# An antibody Fv against the enamine deaminase RidA

Target sequence, an actinomycete RidA of the YjgF/YER057c/UK114 family: MYLAGQCPVAADGSVAEGVLPQVDQVVANTAAALEFAGAEPADVVRTVVYVVTADRAVLSEVWDRLTGSEIGEAFTSASTLVGVAQLGFEGQLVELDVTAALD

Starting Fv sequence: VH: EVQLVESGGGLVQPGGSLRLSCAASGFTLSDYRMHWVRQAPGKGLEWVGAIYPLVDRTNYADSVKGRFTISADTSKNTAYLQMNSLRAEDTAVYYCARRDRYRRGPALDYWGQGTLVTVSS VL: DIQMTQSPSSLSASVGDRVTITCRASQVIRGSLAWYQQKPGKAPKLLIYAVDNLESGVPSRFSGSGSGTDFTLTISSLQPEDFATYYCQQKRLSRITFGQGTKVEIK

Computed backbone of the complex, before any changes:
Amino acid sequence: MYLAGQCPVAADGSVAEGVLPQVDQVVANTAAALEFAGAEPADVVRTVVYVVTADRAVLSEVWDRLTGSEIGEAFTSASTLVGVAQLGFEGQLVELDVTAALD
Amino acid sequence: EVQLVESGGGLVQPGGSLRLSCAASGFTLSDYRMHWVRQAPGKGLEWVGAIYPLVDRTNYADSVKGRFTISADTSKNTAYLQMNSLRAEDTAVYYCARRDRYRRGPALDYWGQGTLVTVSS
Amino acid sequence: DIQMTQSPSSLSASVGDRVTITCRASQVIRGSLAWYQQKPGKAPKLLIYAVDNLESGVPSRFSGSGSGTDFTLTISSLQPEDFATYYCQQKRLSRITFGQGTKVEIK
């Protein structure tokens, strides 16, 4: 099962300022999407983490926040962490792709 | 300092309604999953339900689904448990609790002191 | 829903004893298992999260272990303040189930 790219958009359509608040929203959105699909973070077999940054320190901060979060078990799977020039939404600094194995 | 204070408990007849409040301080309530857990006198803990305002989701135990509604008011930093069609078996101390979002295997890290609901003729 | 069965339902022990409480799930647990302590008239207190991680401020005499369906809370040397009821808790798909509790009493 492939989830659509998880963006840091809240239920009201807003995007928080700053990369770490956006990571928290992506965590919440990913947890909800996994639950809807009947999956747990432990069922995740692949992640790709996109961060708008040229600074490896920012990548490390994002990774630490993700791995320490409620979906942290998802990142014990095959994972890629990459800095990118831009993402698709105005002000978007982070996005998460997740693949989970059902059954 | 994180605090949760439940209120609104009391005596109510079967079939009646009550609304419980869980006032939060020391954190932004709408950023967390907030849970209601009850404990009948002399019995164990029973999960009632939860709200996650960041994703606008609620979940309920089967024993209360359709009768109880959980909501949150972000301007008051308060969660609510609306209990309708109350039955004697709903008699319990009702706790609100916060689910941690910053670590693996999240658990209920802060609890209120509880409010007693008695459903009796 | 996943059923959680604790064993024993109660036990009597002396200060200094090693105490072991078990929790069995009706199916394999993924994600998390937590342990709580509750004293009479008080709200539960988190002790252990994610099977074996000690909550901040909890004494190191408490430890958790287990996997799959079988989990254990251990108190290595029981202290007077440890006489309480203990609950295990699992979470699956945002639904929570508690064990029925284990009362630890002074012998």

The site was a largely acidic surface comprising a helical face from D24 to F36, a segment from G38 to D43, a stretch from T67 to T76, and the loop residues A10 and A11. Binder residues are prefixed HC (heavy chain) or LC (light chain), and unprefixed residues belong to the target. Numbering is sequential along each chain.

Every structure and binding outcome below was computed, and none was measured. Each mutant was built on, and compared with, the template, meaning the best design up to that point.

## CDR-H3 and CDR-L3

Following HC R101→A and LC L93→F, the binder was predicted to bind far less tightly than the starting template. HC R101 had formed a salt bridge with D24, while LC L93 had rested against G38, A39 and E40 and hydrogen-bonded to E40 through the backbone. The mutant could not be placed reliably on the target. The lost charge or the bulkier ring may have been responsible, but the two were not separated.

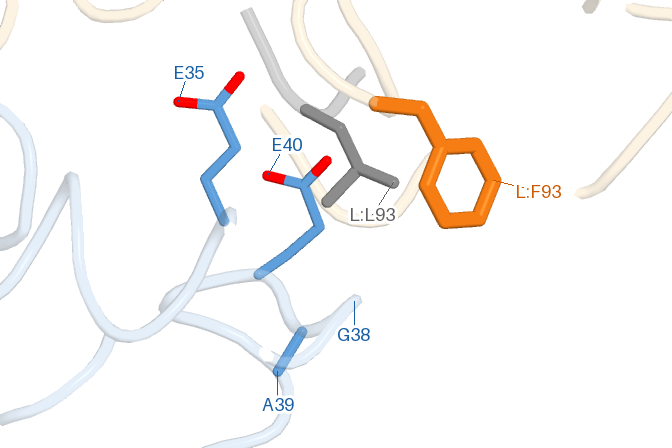
LC L93→F overlaid on the template's pose near E35, G38, A39 and E40, with the old side chain gray, the new one orange and target residues blue. These views use one predicted model apiece and draw its polar contacts as dashes; the text follows the consensus of the predictions, so the two can differ.

The next mutant carried HC R101→Y alone, which was predicted to hurt binding severely. Tyrosine could not reproduce the salt bridge with D24, and no dependable binding mode emerged. This did not reveal whether the missing charge or the added ring mattered more.

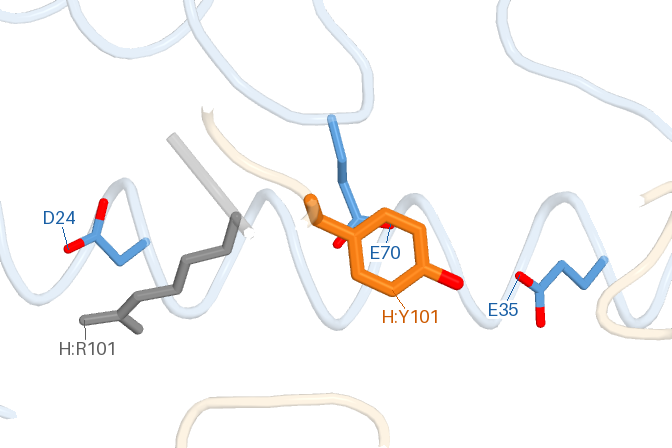
HC R101→Y, shown with D24, E35 and E70.

The binder with HC R101→P and LC S94→A was predicted to outbind the template, and replaced it. HC P101 gave up the D24 salt bridge to lie against E70 and form a main-chain hydrogen bond with it. Its neighbor, HC Y102, gained a hydrogen bond to D24 and packing against D24 and S69. LC A94 lost the serine's hydrogen bond to E35, and the HC R103–G68 backbone bond and HC R104–G72 packing also disappeared.

A positive charge at HC 101 was therefore dispensable. Proline may have held the loop in a shape suited to E70, although its effect was not isolated.

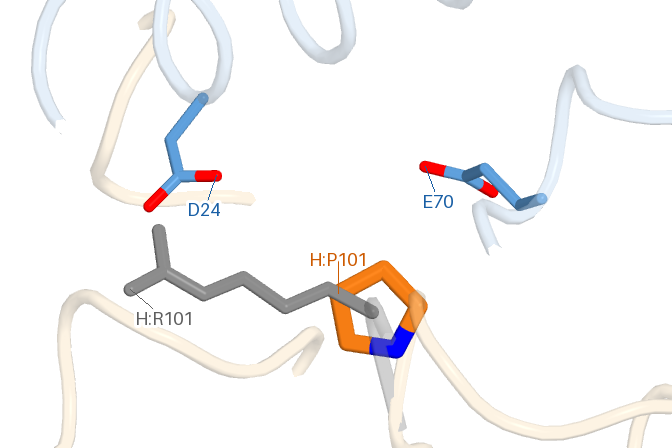
HC R101→P, shown with D24 and E70.

## The acidic residues E35, E40, D43 and E70

Introducing HC R33→K with LC R30→Y, LC R92→H and LC L93→T sharply decreased the predicted affinity. In the template, HC R33 paired with E35 and E70, LC R30 paired with D43, LC R92 grazed E40, and LC L93 covered G38 to E40. The mutant's position on the target was uncertain. Losing positive charge opposite an acidic surface was a plausible cause, as was shortening the leucine.

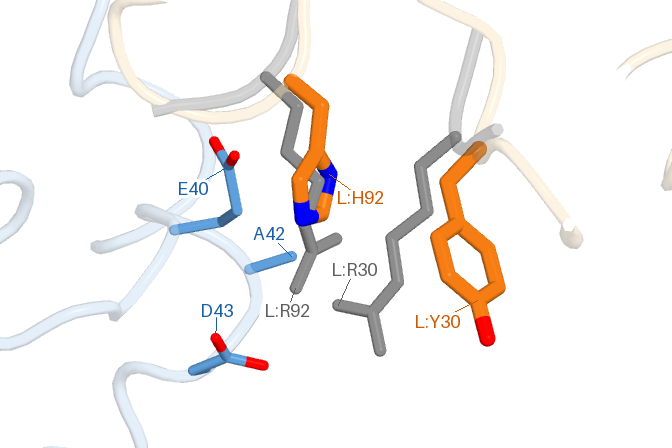
LC R30→Y and LC R92→H overlaid on the template's pose near E40, A42 and D43.

With LC A94→D, the predicted hold on the target was neither tighter nor looser, and the template was retained. The alanine had only brushed E35, whereas the aspartate pressed against it and brought two negative charges close together. The added contact may have offset the repulsion, or this position may simply have contributed little.

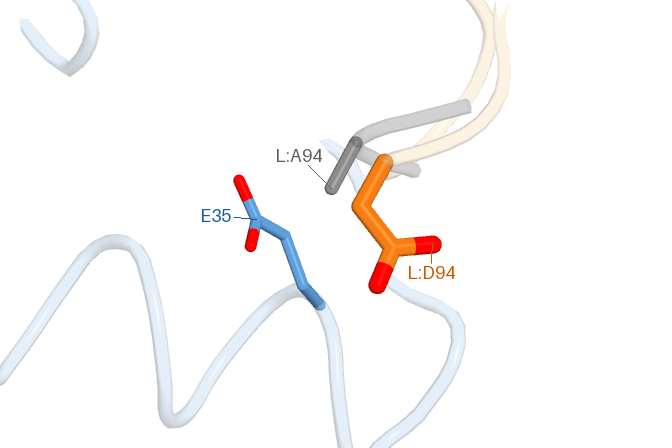
LC A94→D, shown with E35.

HC R33→H, HC R99→L, LC R92→V and LC L93→F were evaluated together, and the prediction was strongly unfavorable. The mutations removed the arginines that bridged to E35 and E70, along with the one beside E40, and enlarged the side chain over G38 and A39. No convincing complex was obtained. Poorer charge complementarity offered one explanation, and crowding by phenylalanine another.

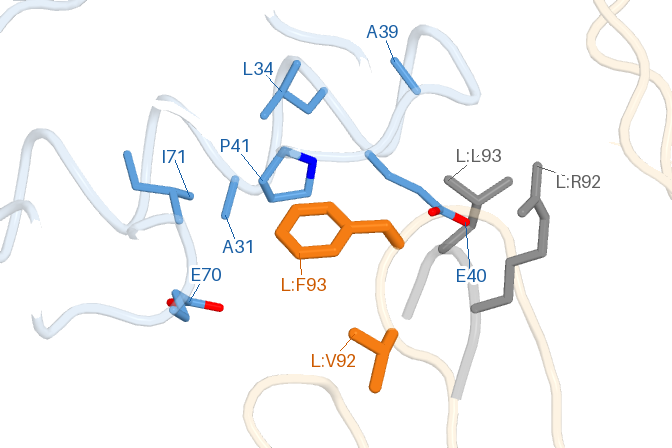
LC L93→F and LC R92→V, shown with nearby target residues including A39, E40, P41 and E70.

## CDR-H2 near Q25, and the light-chain loops

Following HC L54→T, the binder was expected to bind more tightly, and it became the template. The leucine had leaned on A28 and reached Q25 through a backbone hydrogen bond. Threonine gave up the A28 contact but kept that bond, added another to Q25, and formed a main-chain bond with A11. Elsewhere, HC Y52 gained contact with A31, HC R57 with A32, and LC K91 formed a salt bridge with E35. A small hydroxyl-bearing side chain apparently suited the glutamine and let the loop approach A11.

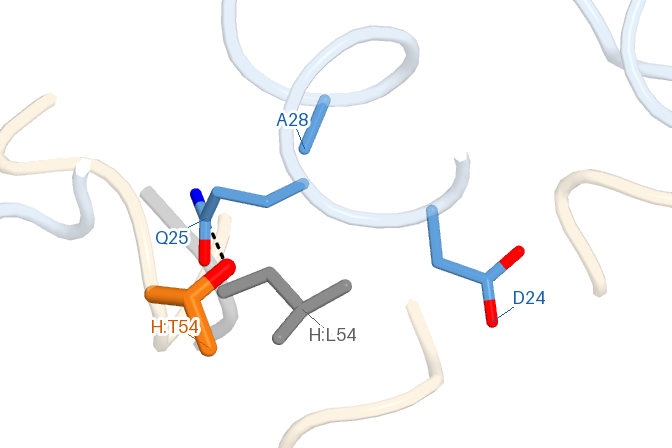
HC L54→T, shown with D24, Q25 and A28.

Next came LC G31→N, which was predicted to hurt binding badly. Neither residue touched the target consistently, so direct contacts did not explain the result. LC R30 and LC R92 gained packing against A42 and E40, respectively, while the HC Y52–A31 contact and a hydrogen bond from HC T54 to Q25 were lost. Glycine permits backbone shapes that other residues disfavor, and its replacement may have altered how the Fv sat.

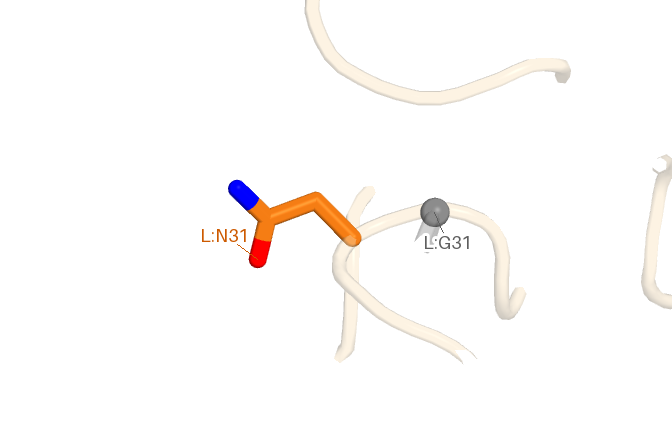
LC G31→N, with no target residue close enough to be drawn.

The binder with LC G31→N and LC I96→W also fell far short of the template in predicted binding. Neither position engaged the target steadily before or after mutation, so the contacts again offered no explanation. The tryptophan evidently did not rescue the glycine substitution, and its own effect remained unknown.

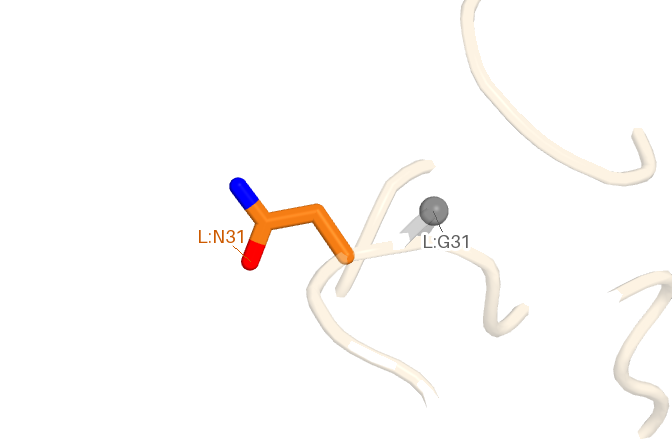
LC G31→N, with the template overlaid on the mutant's pose and no target residue close enough to be drawn.

## The helical face from D24 to F36

Introducing HC Y52→R and HC Y102→V greatly decreased the computed affinity. HC Y52 had covered A31 and A32 and hydrogen-bonded to E35. HC Y102 had hydrogen-bonded to D24 and lain across D24, R65, G68 and S69. The mutant had no well-defined placement, possibly because neither replacement offered tyrosine's combination of a flat ring and a hydroxyl.

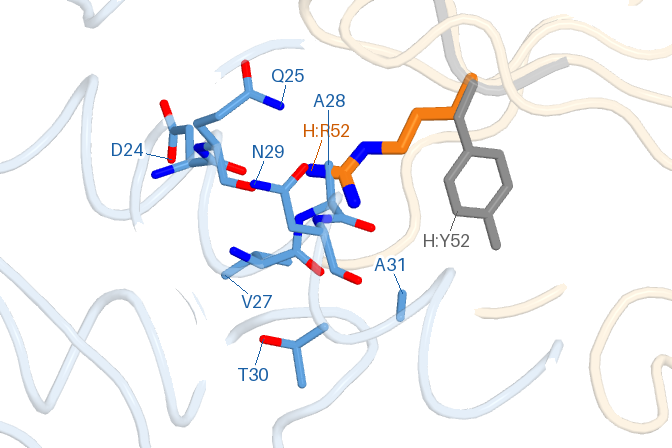
HC Y52→R overlaid on the template's pose near helical residues including V27, A28 and A31.

With HC R33→E and HC V55→H, the modelled hold on the target was much looser. Both original residues had touched A28, and HC R33 had also formed a salt bridge with E70. The new arrangement could not be resolved with confidence. Glutamate would be expected to repel E70, and histidine may have fitted the alanine-rich helix less well than the compact valine.

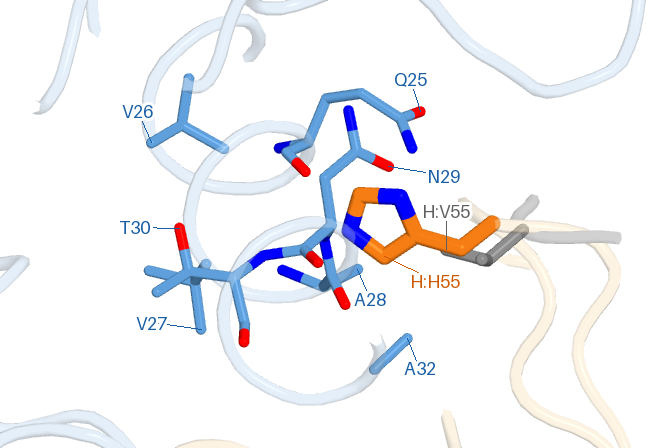
HC V55→H overlaid on the template's pose near helical residues including Q25, A28, N29 and A32.

HC Y52→S, HC T54→A, HC Y102→K and LC R30→S were assessed as a set, and the computed outcome was strongly unfavorable. They removed both tyrosine rings from the interface, the hydroxyl beside Q25, and the charge that paired with D43. No trustworthy docked structure resulted, and the loss could not be assigned to any one position.

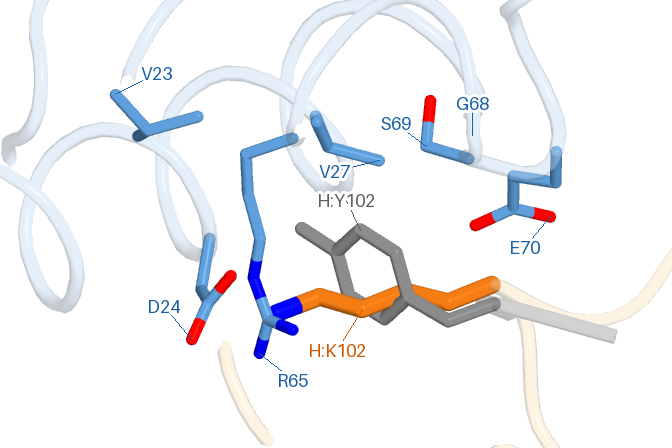
HC Y102→K overlaid on the template's pose near residues including D24, R65, G68 and S69.

Following HC D31→S, HC R99→N, LC L33→F and LC A94→S, the binder was predicted to bind more tightly, and all four mutations entered the template. The restored LC S94 again hydrogen-bonded to E35, while HC N99 gave up the arginine's salt bridge with E70. HC 31 and LC 33 made no lasting target contact in either form.

Elsewhere, HC N59 gained a hydrogen bond to E35, HC R103 a main-chain bond with E70, and HC V55 contact with A32. HC Y52 left A31, and HC Y102 lost its D24 hydrogen bond and R65 contact. No single mutation could be credited, but the HC R99 salt bridge was not required in this background.

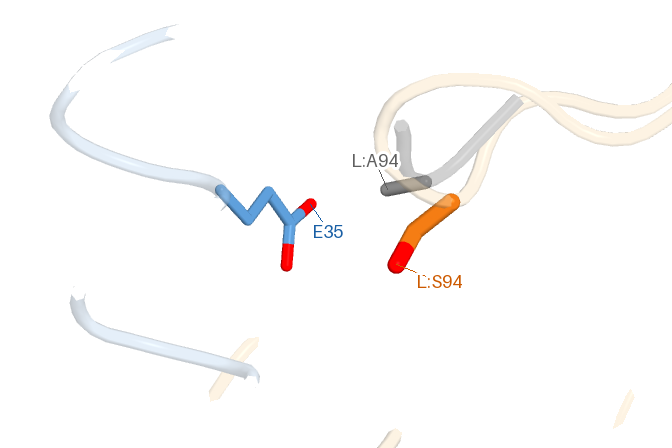
LC A94→S, shown with E35.

## The T67–G72 stretch and neighboring contacts

The pairing of HC R104→L with LC R30→V was predicted to hurt binding heavily. HC L104 kept the main-chain bond with G68 and the contact with G72, but lost the arginine's hydrogen bonds to the T67 and G72 backbone. LC V30 touched E40 instead of bridging to D43, and HC T54 lost its bonds to A11 and Q25. Nonpolar contact appeared to be a poor substitute for the arginines' polar interactions.

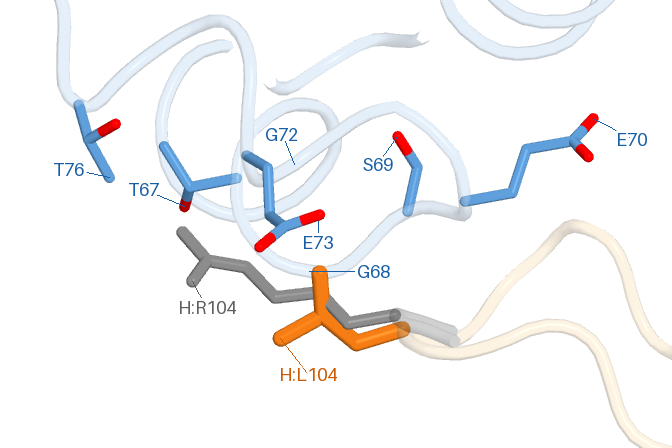
HC R104→L, shown with nearby residues including T67, G68 and G72.

The binder with HC R104→K, LC K91→R, LC R92→K and LC S94→T was predicted to underperform the template by a wide margin. HC R104 had bonded to the backbone at T67, G68 and G72, and LC S94 to E35, while LC K91 and LC R92 had only skimmed E70 and E40. Although every charge was preserved, no reliable complex was found. Side-chain geometry probably mattered, since lysine, for example, lacks arginine's broad array of hydrogen-bond donors.

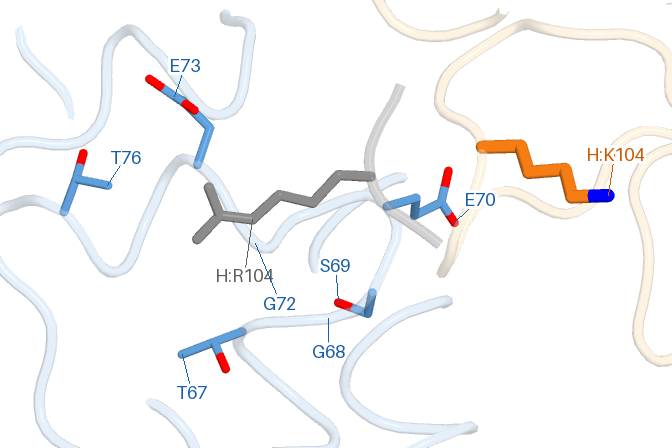
HC R104→K overlaid on the template's pose near residues including T67, G68 and G72.

Introducing HC R33→H, HC T54→I, HC Y102→Q and LC S94→Y markedly decreased the predicted affinity. HC H33 replaced the E70 salt bridge with a hydrogen bond and packing. HC I54 touched Q25 but lost the bonds to Q25 and A11, and LC Y94 lay against A32 and E35 without the serine's hydrogen bond. HC Q102 traded packing against D24 for hydrogen bonds to D24 and R65, and HC R57 gained a salt bridge with E35. The new interactions apparently did not compensate for those lost.

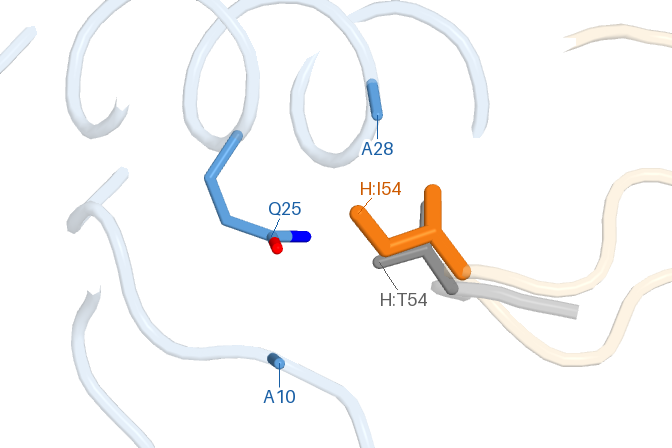
HC T54→I, shown with A10, Q25 and A28.

With HC P101→Y, the predicted hold on the target was far looser. The proline had fitted against E70 and bonded to its main chain, whereas the mutant had no credible placement. Tyrosine had now fared poorly in place of both arginine and proline, suggesting that its ring did not suit this part of the loop.

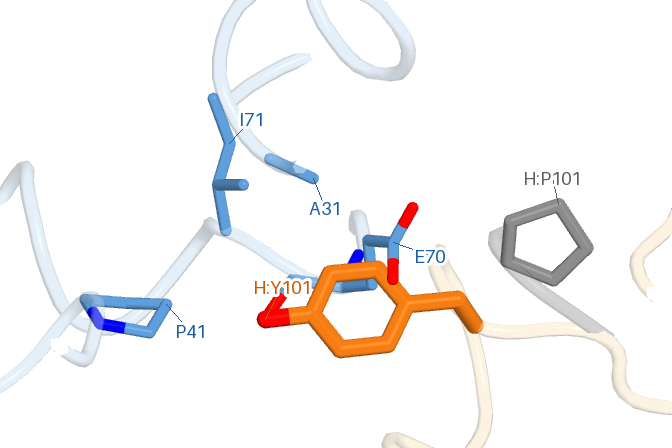
HC P101→Y overlaid on the template's pose near A31, P41, E70 and I71.

HC Y52→R was evaluated on its own, and the prediction was strongly unfavorable. The tyrosine had rested on A28, while the arginine formed a salt bridge with E70. The binder shifted, losing the HC N59–E35 hydrogen bond and the HC R104–G68 main-chain bond. The new ion pair seemed to come at the expense of the overall fit.

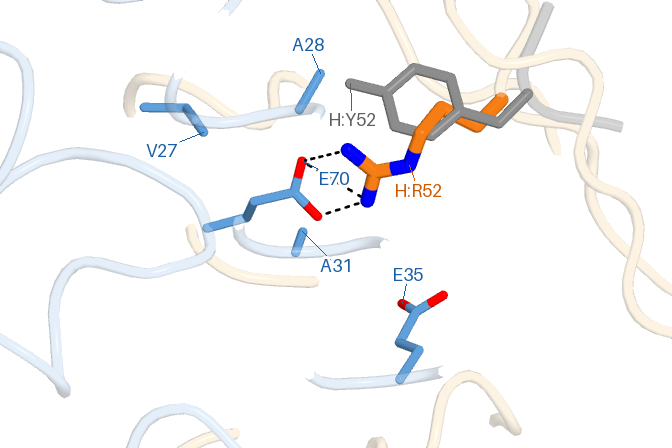
HC Y52→R, shown with V27, A28, A31, E35 and E70.

## The complete interface

The best design carried HC D31→S, HC L54→T, HC R99→N, HC R101→P and LC L33→F, with LC 94 returned to serine. It was predicted to bind far better than the starting Fv, and its interface was modelled with confidence.

Final Fv sequence: VH: EVQLVESGGGLVQPGGSLRLSCAASGFTLSSYRMHWVRQAPGKGLEWVGAIYPTVDRTNYADSVKGRFTISADTSKNTAYLQMNSLRAEDTAVYYCARNDPYRRGPALDYWGQGTLVTVSS VL: DIQMTQSPSSLSASVGDRVTITCRASQVIRGSFAWYQQKPGKAPKLLIYAVDNLESGVPSRFSGSGSGTDFTLTISSLQPEDFATYYCQQKRLSRITFGQGTKVEIK

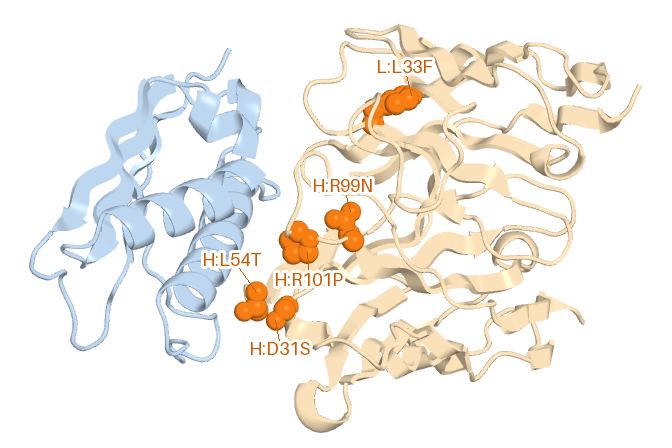
The final complex, with the target pale blue, the binder pale orange and side chains that differ from the start as orange spheres.

Along the helical face, the predictions favored a small polar threonine at HC 54, near Q25 and A11, and tyrosine rather than arginine at HC 52, over A28. Compact HC V55 covered A28, N29 and A32, HC R57 reached A32 and F36, and HC N59 and LC S94 hydrogen-bonded to E35.

Around E70 and G68, they favored a CDR-H3 that bonded to the target's main chain, with proline at HC 101 and arginine at HC 104, while the ring of HC Y102 rested on D24. The best design also kept arginines at HC 33 and LC 30 to pair with E70 and D43, and leucine at LC 93 over G38 to E40. Apart from HC 52, 54 and 101, these preferences rested on modelled contacts or on combined mutations.

The predictions argued against tyrosine at HC 101, arginine at HC 52, and asparagine in place of LC G31, even though that glycine made no steady contact. They also disfavored combinations that replaced HC R33, HC R104 or LC R30. Despite the acidic surface, they favored well-placed charges, close packing and backbone hydrogen bonds over simply adding salt bridges.